# Nanobody substitutions against a Streptomyces PqqD family protein

Target, a PqqD family protein from Streptomyces: MSDSAQLPAARVPRIPLNVRLRRHRGRHLAIGYEHALELSETAVFIWQRVDGRTDVATLAEAVSAEYGIGADEAAADVLELLQELAGHQLLVWEDQDGGAPA

Starting nanobody, numbered sequentially along the chain: QVQLVESGGGLVQAGGSLRLSCAASGRTFSLYSIAWFRQAPGKEREFVAAVSRRGYTNYADSVKGRFTISRDNAKNTVFLQMNSLKPEDTAVYYCAADLDRLSSRKPGSYSYWGQGTQVTVSS

Backbone model:
């Protein structure tokens, strides 16, 4: 039974070394060994800030500032994107304790 | 692709109210985030309000508390209720849409635009 309602915002994502962001004909693709995912302009903004040291909460603050949107909306969007990338093996999560921002 | 048609503009006295509608044609209106922008003669286009496809709302400071954006996905329509109108609200109001998920203030976030409806607030 899950009991950790706030853990996702403290999680730290990282882009695996084999995953690249490529631009092709005005489209942005995150490309790994077996999967590729087209990224919207907002998704590229987030992806470029995933550095293995920045938690979801901090990424959401950057989105909120850049697009002029509220904190709840930014957090939901960041989490949705990162979970989609992880499901395609284009992103990994650091250990919760080892990945927390300084 | 989507086509957007604004309606509901007109002449109103200061302190009055108007309700703008943005009717969308095309596929899957519920997947779009929708915004209103406005442009007065000789001025830059400015953000007014937005509603994301998930229902998050965002307002320019100058209209907060006076304007309300809402969407009715069953009718493929977004509304802008404008109360306590002021002469400085006079502008052409544009509806804009995009498949991205955010209620962004940035005009560059929106791929589709209507042709606009004139709102004139007289003193």

All structures and binding effects here are computed predictions, not experimental measurements.

## Asp100 to Gly and Arg105 to Gly

Replacing the binder's Asp100 and Arg105 with Gly sharply lowered predicted affinity from the starting baseline. In CDR3, Asp100 had hydrogen-bonded to target Thr42, while Arg105 had packed against target Gly68 and hydrogen-bonded to the Tyr67 and Gly68 backbone. The mutant could not be placed reliably. Glycine removes side chains and loosens the backbone, and either effect may have mattered.

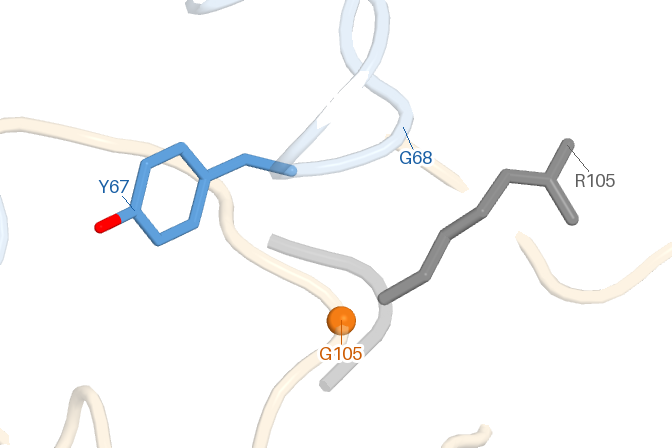
Arg105 to Gly near target Tyr67 and Gly68, with the old side chain gray, the new residue orange and the target blue. Here and below, any dashes link polar atoms that lie close in one sampled model; a bond that most other predictions lack is treated as absent in the text.

## Tyr56 to Arg and Asp100 to Gln

Tyr56 to Arg with Asp100 to Gln had a large negative predicted effect, leaving the binding mode uncertain. The CDR2 tyrosine had rested against target Asp72 and Glu73. Arginine complements their charge but lacks the ring, while glutamine, being neutral, may have accepted a hydrogen bond from target Thr42 less well.

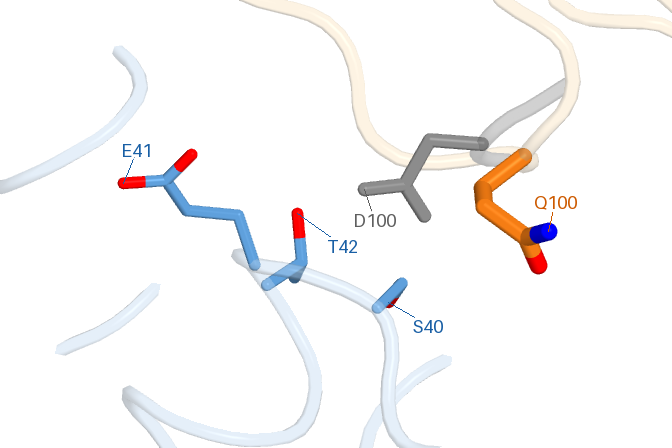
Asp100 to Gln, laid onto the baseline pose, near target Ser40, Glu41 and Thr42.

## Arg101 to His and Ser103 to Tyr

Predicted affinity fell steeply for Arg101 to His plus Ser103 to Tyr. Arg101 had formed salt bridges with target Asp77 and Glu80, and Ser103 had hydrogen-bonded to target Glu73 through backbone and side chain. No dependable complex emerged. Short, mostly neutral histidine is a poor substitute in salt bridges, and tyrosine may have been too bulky.

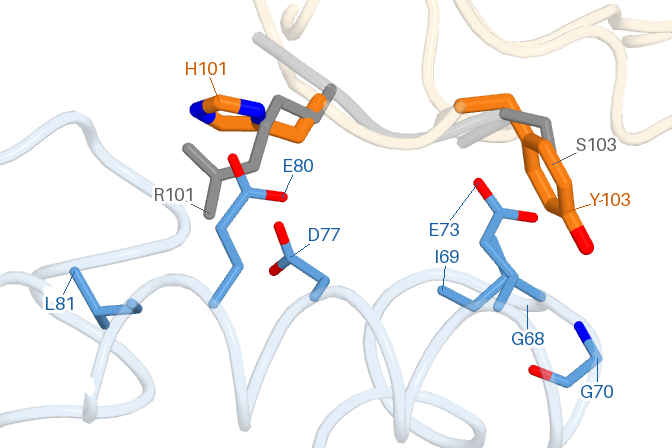
Arg101 to His and Ser103 to Tyr, laid onto the baseline pose, near target Glu73, Asp77 and Glu80.

## Arg54 to Lys, Asp100 to Glu and Leu102 to Ile

With Arg54 to Lys, Asp100 to Glu and Leu102 to Ile, predicted affinity rose, and this mutant became the baseline. Lys54 in CDR2 kept the salt bridge to target Glu80, and Ile102 packed against the same target residues as leucine: Thr42, Tyr67, Ile69 and Asp77.

Glu100 kept the hydrogen bond to target Thr42 and also reached Ser40 and the backbone of Glu41 and Thr42, although its charge lay close to that of Glu41. Its longer reach plausibly helped, but none of the substitutions was tested alone.

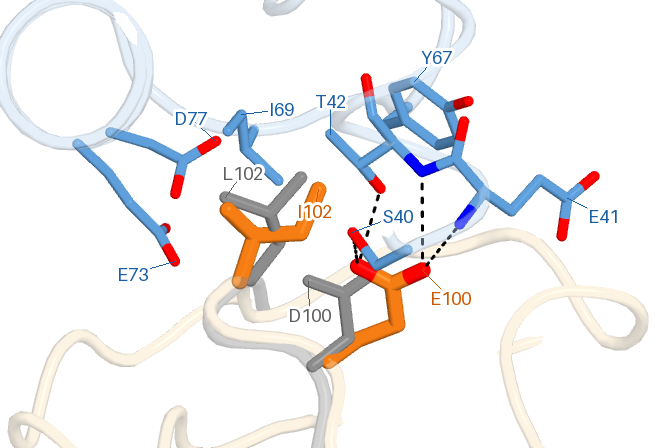
Leu102 to Ile and Asp100 to Glu near target Ser40, Thr42, Tyr67 and Ile69.

## Arg101 to Phe and Ser103 to Ala

Combining Arg101 to Phe with Ser103 to Ala sent predicted affinity far below the new baseline. There, Arg101 had only grazed target Glu73, Asp77, Glu80 and Leu81, but its charge still suited that acidic patch. Phenylalanine offered no charge, and alanine lacked the hydroxyl that had bonded to target Glu73. The mutant's placement was unresolved.

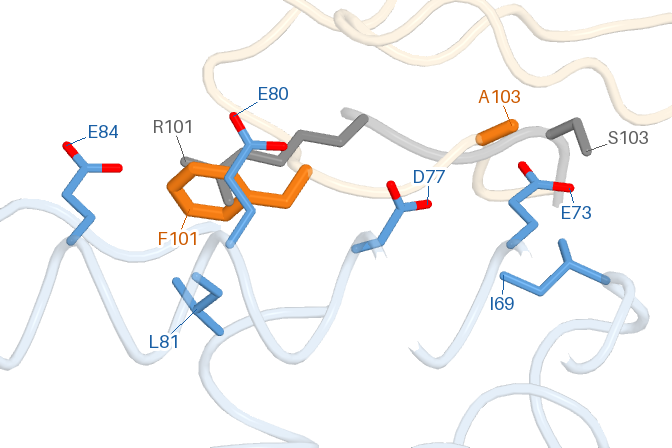
Arg101 to Phe and Ser103 to Ala near target Glu73, Asp77 and Glu80.

## Glu100 to Asn, Ser104 to Val and Ser109 to Lys

The predicted effect of Glu100 to Asn, Ser104 to Val and Ser109 to Lys was strongly negative, with no trustworthy pose. Shorter, neutral asparagine probably could not reproduce the hydrogen bonds to target Ser40, Glu41 and Thr42. Branched valine may have fitted poorly where Ser104 had lain against target Tyr67. Ser109 had only brushed target Glu41 and Tyr67.

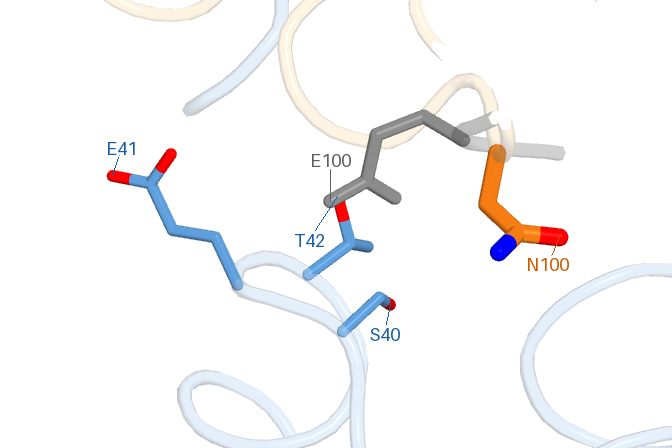
Glu100 to Asn, laid onto the baseline pose, near target Ser40, Glu41 and Thr42.

## Ile102 to Leu, Arg105 to Phe and Ser109 to Thr

Ile102 to Leu, Arg105 to Phe and Ser109 to Thr together brought a large fall in predicted affinity, and the interface became uncertain. Leucine had already packed at position 102 in the starting design, making it a less likely cause. Phenylalanine could not supply arginine's side-chain hydrogen bonding near target Gly68, though the threonine may also have contributed.

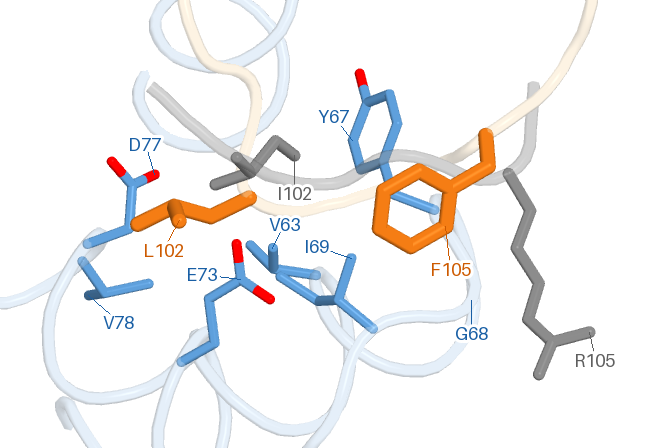
Ile102 to Leu and Arg105 to Phe, laid onto the baseline pose, near target Tyr67, Gly68 and Ile69.

## Tyr56 to Asp and Ser104 to Asp

When Tyr56 and Ser104 both became Asp, predicted affinity dropped heavily. The first substitution removed a ring that had packed against target Asp72 and Glu73, and the second enlarged the residue beside target Tyr67. Both added negative charge facing an acidic surface, which may also explain why no convincing complex was found.

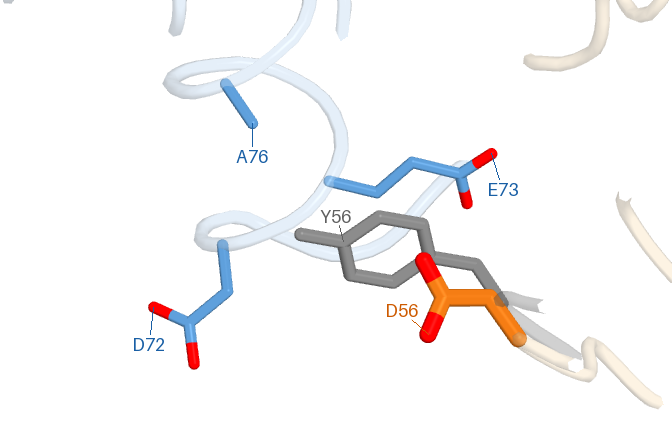
Tyr56 to Asp, laid onto the baseline pose, near target Asp72, Glu73 and Ala76.

## Ser103 to Met and Arg105 to Phe

Pairing Ser103 to Met with Arg105 to Phe had a strongly negative predicted effect. The original side chains had donated hydrogen bonds to target Glu73 and the Gly68 backbone, which neither hydrophobic replacement could do. The mutant had no reliable pose, so the contribution of each loss remained unclear.

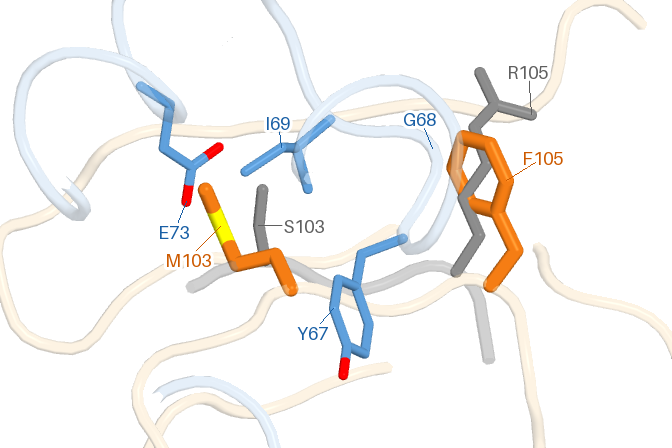
Arg105 to Phe and Ser103 to Met, laid onto the baseline pose, near target Tyr67, Gly68 and Glu73.

## Ser104 to Phe, Gly108 to Ala and Ser109 to Glu

Predicted affinity was much lower after Ser104 to Phe, Gly108 to Ala and Ser109 to Glu, and the binding mode was undetermined. Phenylalanine may have needed more room than serine had occupied against target Tyr67. Gly108 and Ser109 had made only glancing contact with target Glu41, so their old contacts explained little.

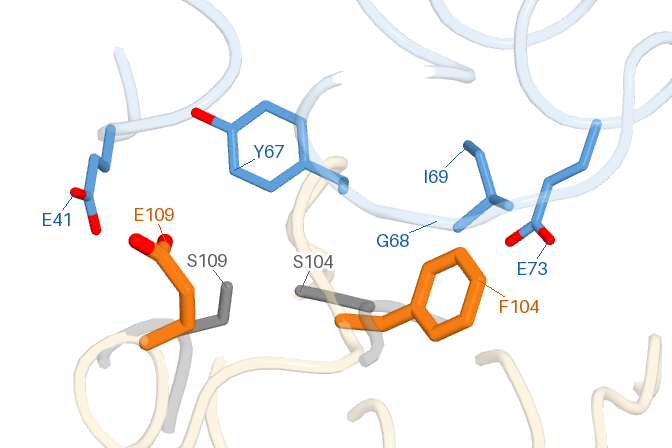
Ser104 to Phe and Ser109 to Glu, laid onto the baseline pose, near target Glu41 and Tyr67.

## Ser52 to Lys, Glu100 to Tyr and Ser109 to Asn

A mutant carrying Ser52 to Lys, Glu100 to Tyr and Ser109 to Asn lost much of its predicted affinity and could not be positioned with confidence. Ser52 in CDR2 had skimmed target Glu73, and Ser109 had been similarly peripheral. Lysine might have complemented that glutamate, but tyrosine removed the carboxylate that had bonded to target Ser40, Glu41 and Thr42.

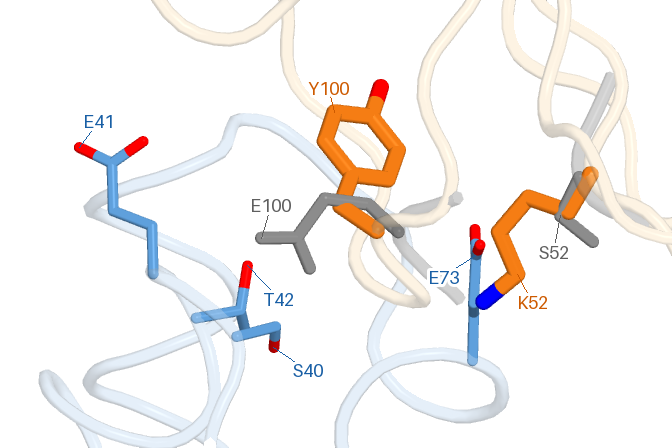
Glu100 to Tyr and Ser52 to Lys, laid onto the baseline pose, near target Ser40, Thr42 and Glu73.

## Ser104 to Glu

Ser104 to Glu alone caused a steep fall in predicted affinity. Serine had packed against target Tyr67, whereas the mutant yielded no credible arrangement. Repulsion from target Glu73 was possible, but limited room would also fit the earlier mutants with Val, Asp and Phe here, all larger than serine.

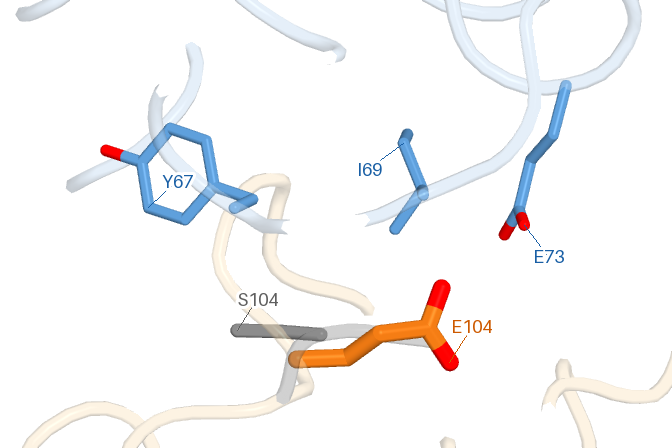
Ser104 to Glu, laid onto the baseline pose, near target Tyr67, Ile69 and Glu73.

## Ile102 to Val, Ser103 to Gly and Ser104 to Leu

For Ile102 to Val, Ser103 to Gly and Ser104 to Leu, the predicted effect was large and negative. Valine offered less surface for packing on target Tyr67 and Ile69, glycine lacked the hydroxyl for target Glu73, and leucine again enlarged position 104. With the pose in doubt, these possible causes could not be separated.

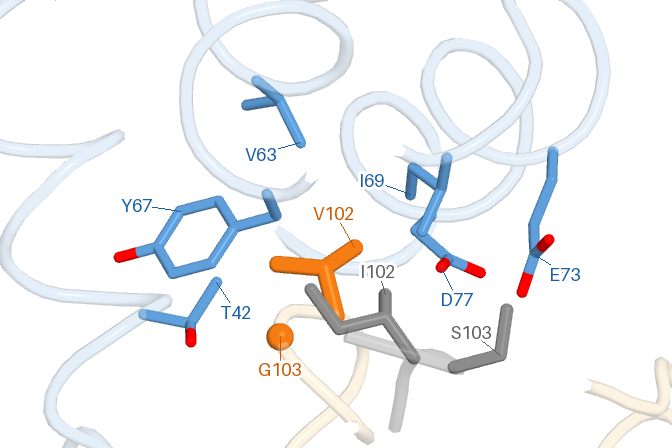
Ile102 to Val and Ser103 to Gly near target Tyr67, Ile69 and Glu73.

## Leu99 to Arg

Leu99 to Arg raised predicted affinity, and the mutant became the baseline. Neither side chain at this CDR3 position touched the target consistently, so contacts did not explain the gain. The added positive charge may have attracted the acidic surface from a distance, or the loop's shape may have shifted.

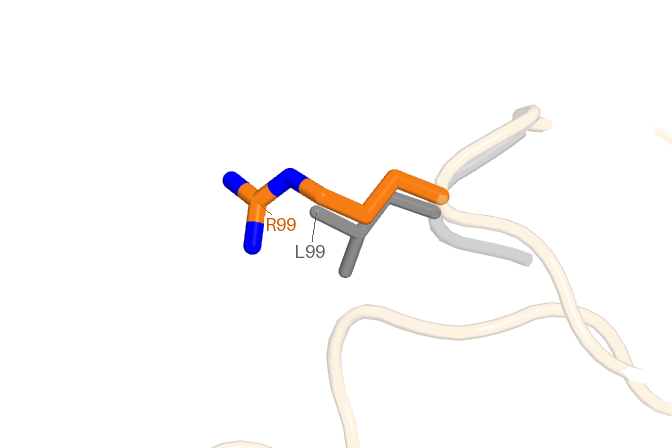
Leu99 to Arg, with no target residue close enough to draw.

## Ser109 to Asp

With Ser109 to Asp, predicted affinity fell far below this baseline. Both residues only brushed target Tyr67, but contacts shifted elsewhere. Binder Tyr56 gained packing on target Ala76, and binder Arg101 a hydrogen bond to target Ser40. Binder Glu100 escaped the like charge of target Glu41 but lost its bond to the Thr42 backbone, and binder Ser104 stopped packing on target Tyr67. The substitution appeared to disturb the seating of CDR3.

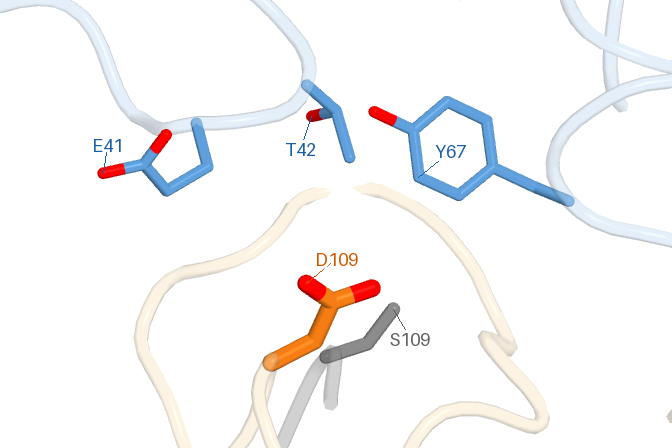
Ser109 to Asp near target Glu41, Thr42 and Tyr67.

## Asp98 to Ser and Gly108 to Lys

Asp98 to Ser with Gly108 to Lys had a positive predicted effect, and both were carried forward. Neither new CDR3 residue made lasting target contact, although Gly108 had grazed target Glu41. Binder Glu100 also no longer lay close to that glutamate's charge. This relief and the more positive loop may have helped, but neither substitution could be credited alone.

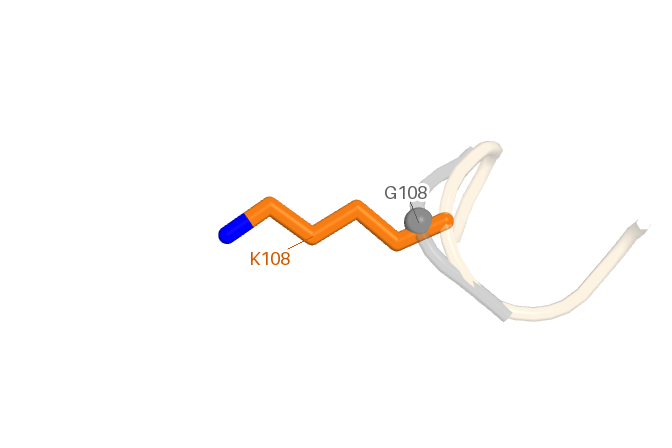
Gly108 to Lys, with no target residue close enough to draw.

## The resulting design and the target's preferences

That mutant was the best overall, with a confidently modelled interface and predicted affinity far above the start. It carried Arg54 to Lys, Asp98 to Ser, Leu99 to Arg, Asp100 to Glu, Leu102 to Ile and Gly108 to Lys.

Final sequence: QVQLVESGGGLVQAGGSLRLSCAASGRTFSLYSIAWFRQAPGKEREFVAAVSRKGYTNYADSVKGRFTISRDNAKNTVFLQMNSLKPEDTAVYYCAASRERISSRKPKSYSYWGQGTQVTVSS

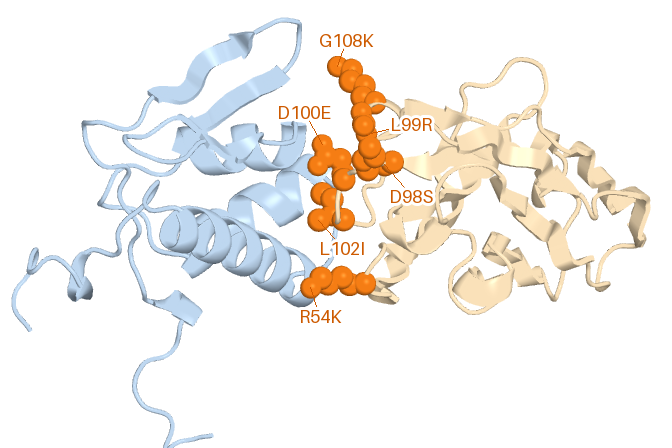
The whole final complex, with the target pale blue, the binder pale orange and side chains differing from the start as orange spheres.

The predictions favored positive side chains facing the target's acids. In the final model, binder Lys54 formed a salt bridge with target Glu80, binder Arg101 with target Asp77 and Glu80, and binder Lys106 with target Glu66. A more positive CDR3 outside the contact surface also accompanied gains. Position 100 was the exception, where glutamate accepted hydrogen bonds from target Ser40, Glu41 and Thr42.

Elsewhere, the favored binder kept an aliphatic residue at 102 against target Tyr67, Ile69 and Asp77, and a small serine at 104 against target Tyr67. Its Ser103 hydroxyl bonded to target Glu73, on which its Tyr56 ring packed, while its Asn58 and Arg105 bonded to the target backbone at Gly68.

The clearest substitutions to avoid were Ser104 to Glu and Ser109 to Asp, each of which sharply lowered predicted affinity alone. On weaker evidence from combined substitutions, the predictions also disfavored other large residues at 104, losing the carboxylate at 100, and replacing Tyr56, Arg101, Ser103 or Arg105.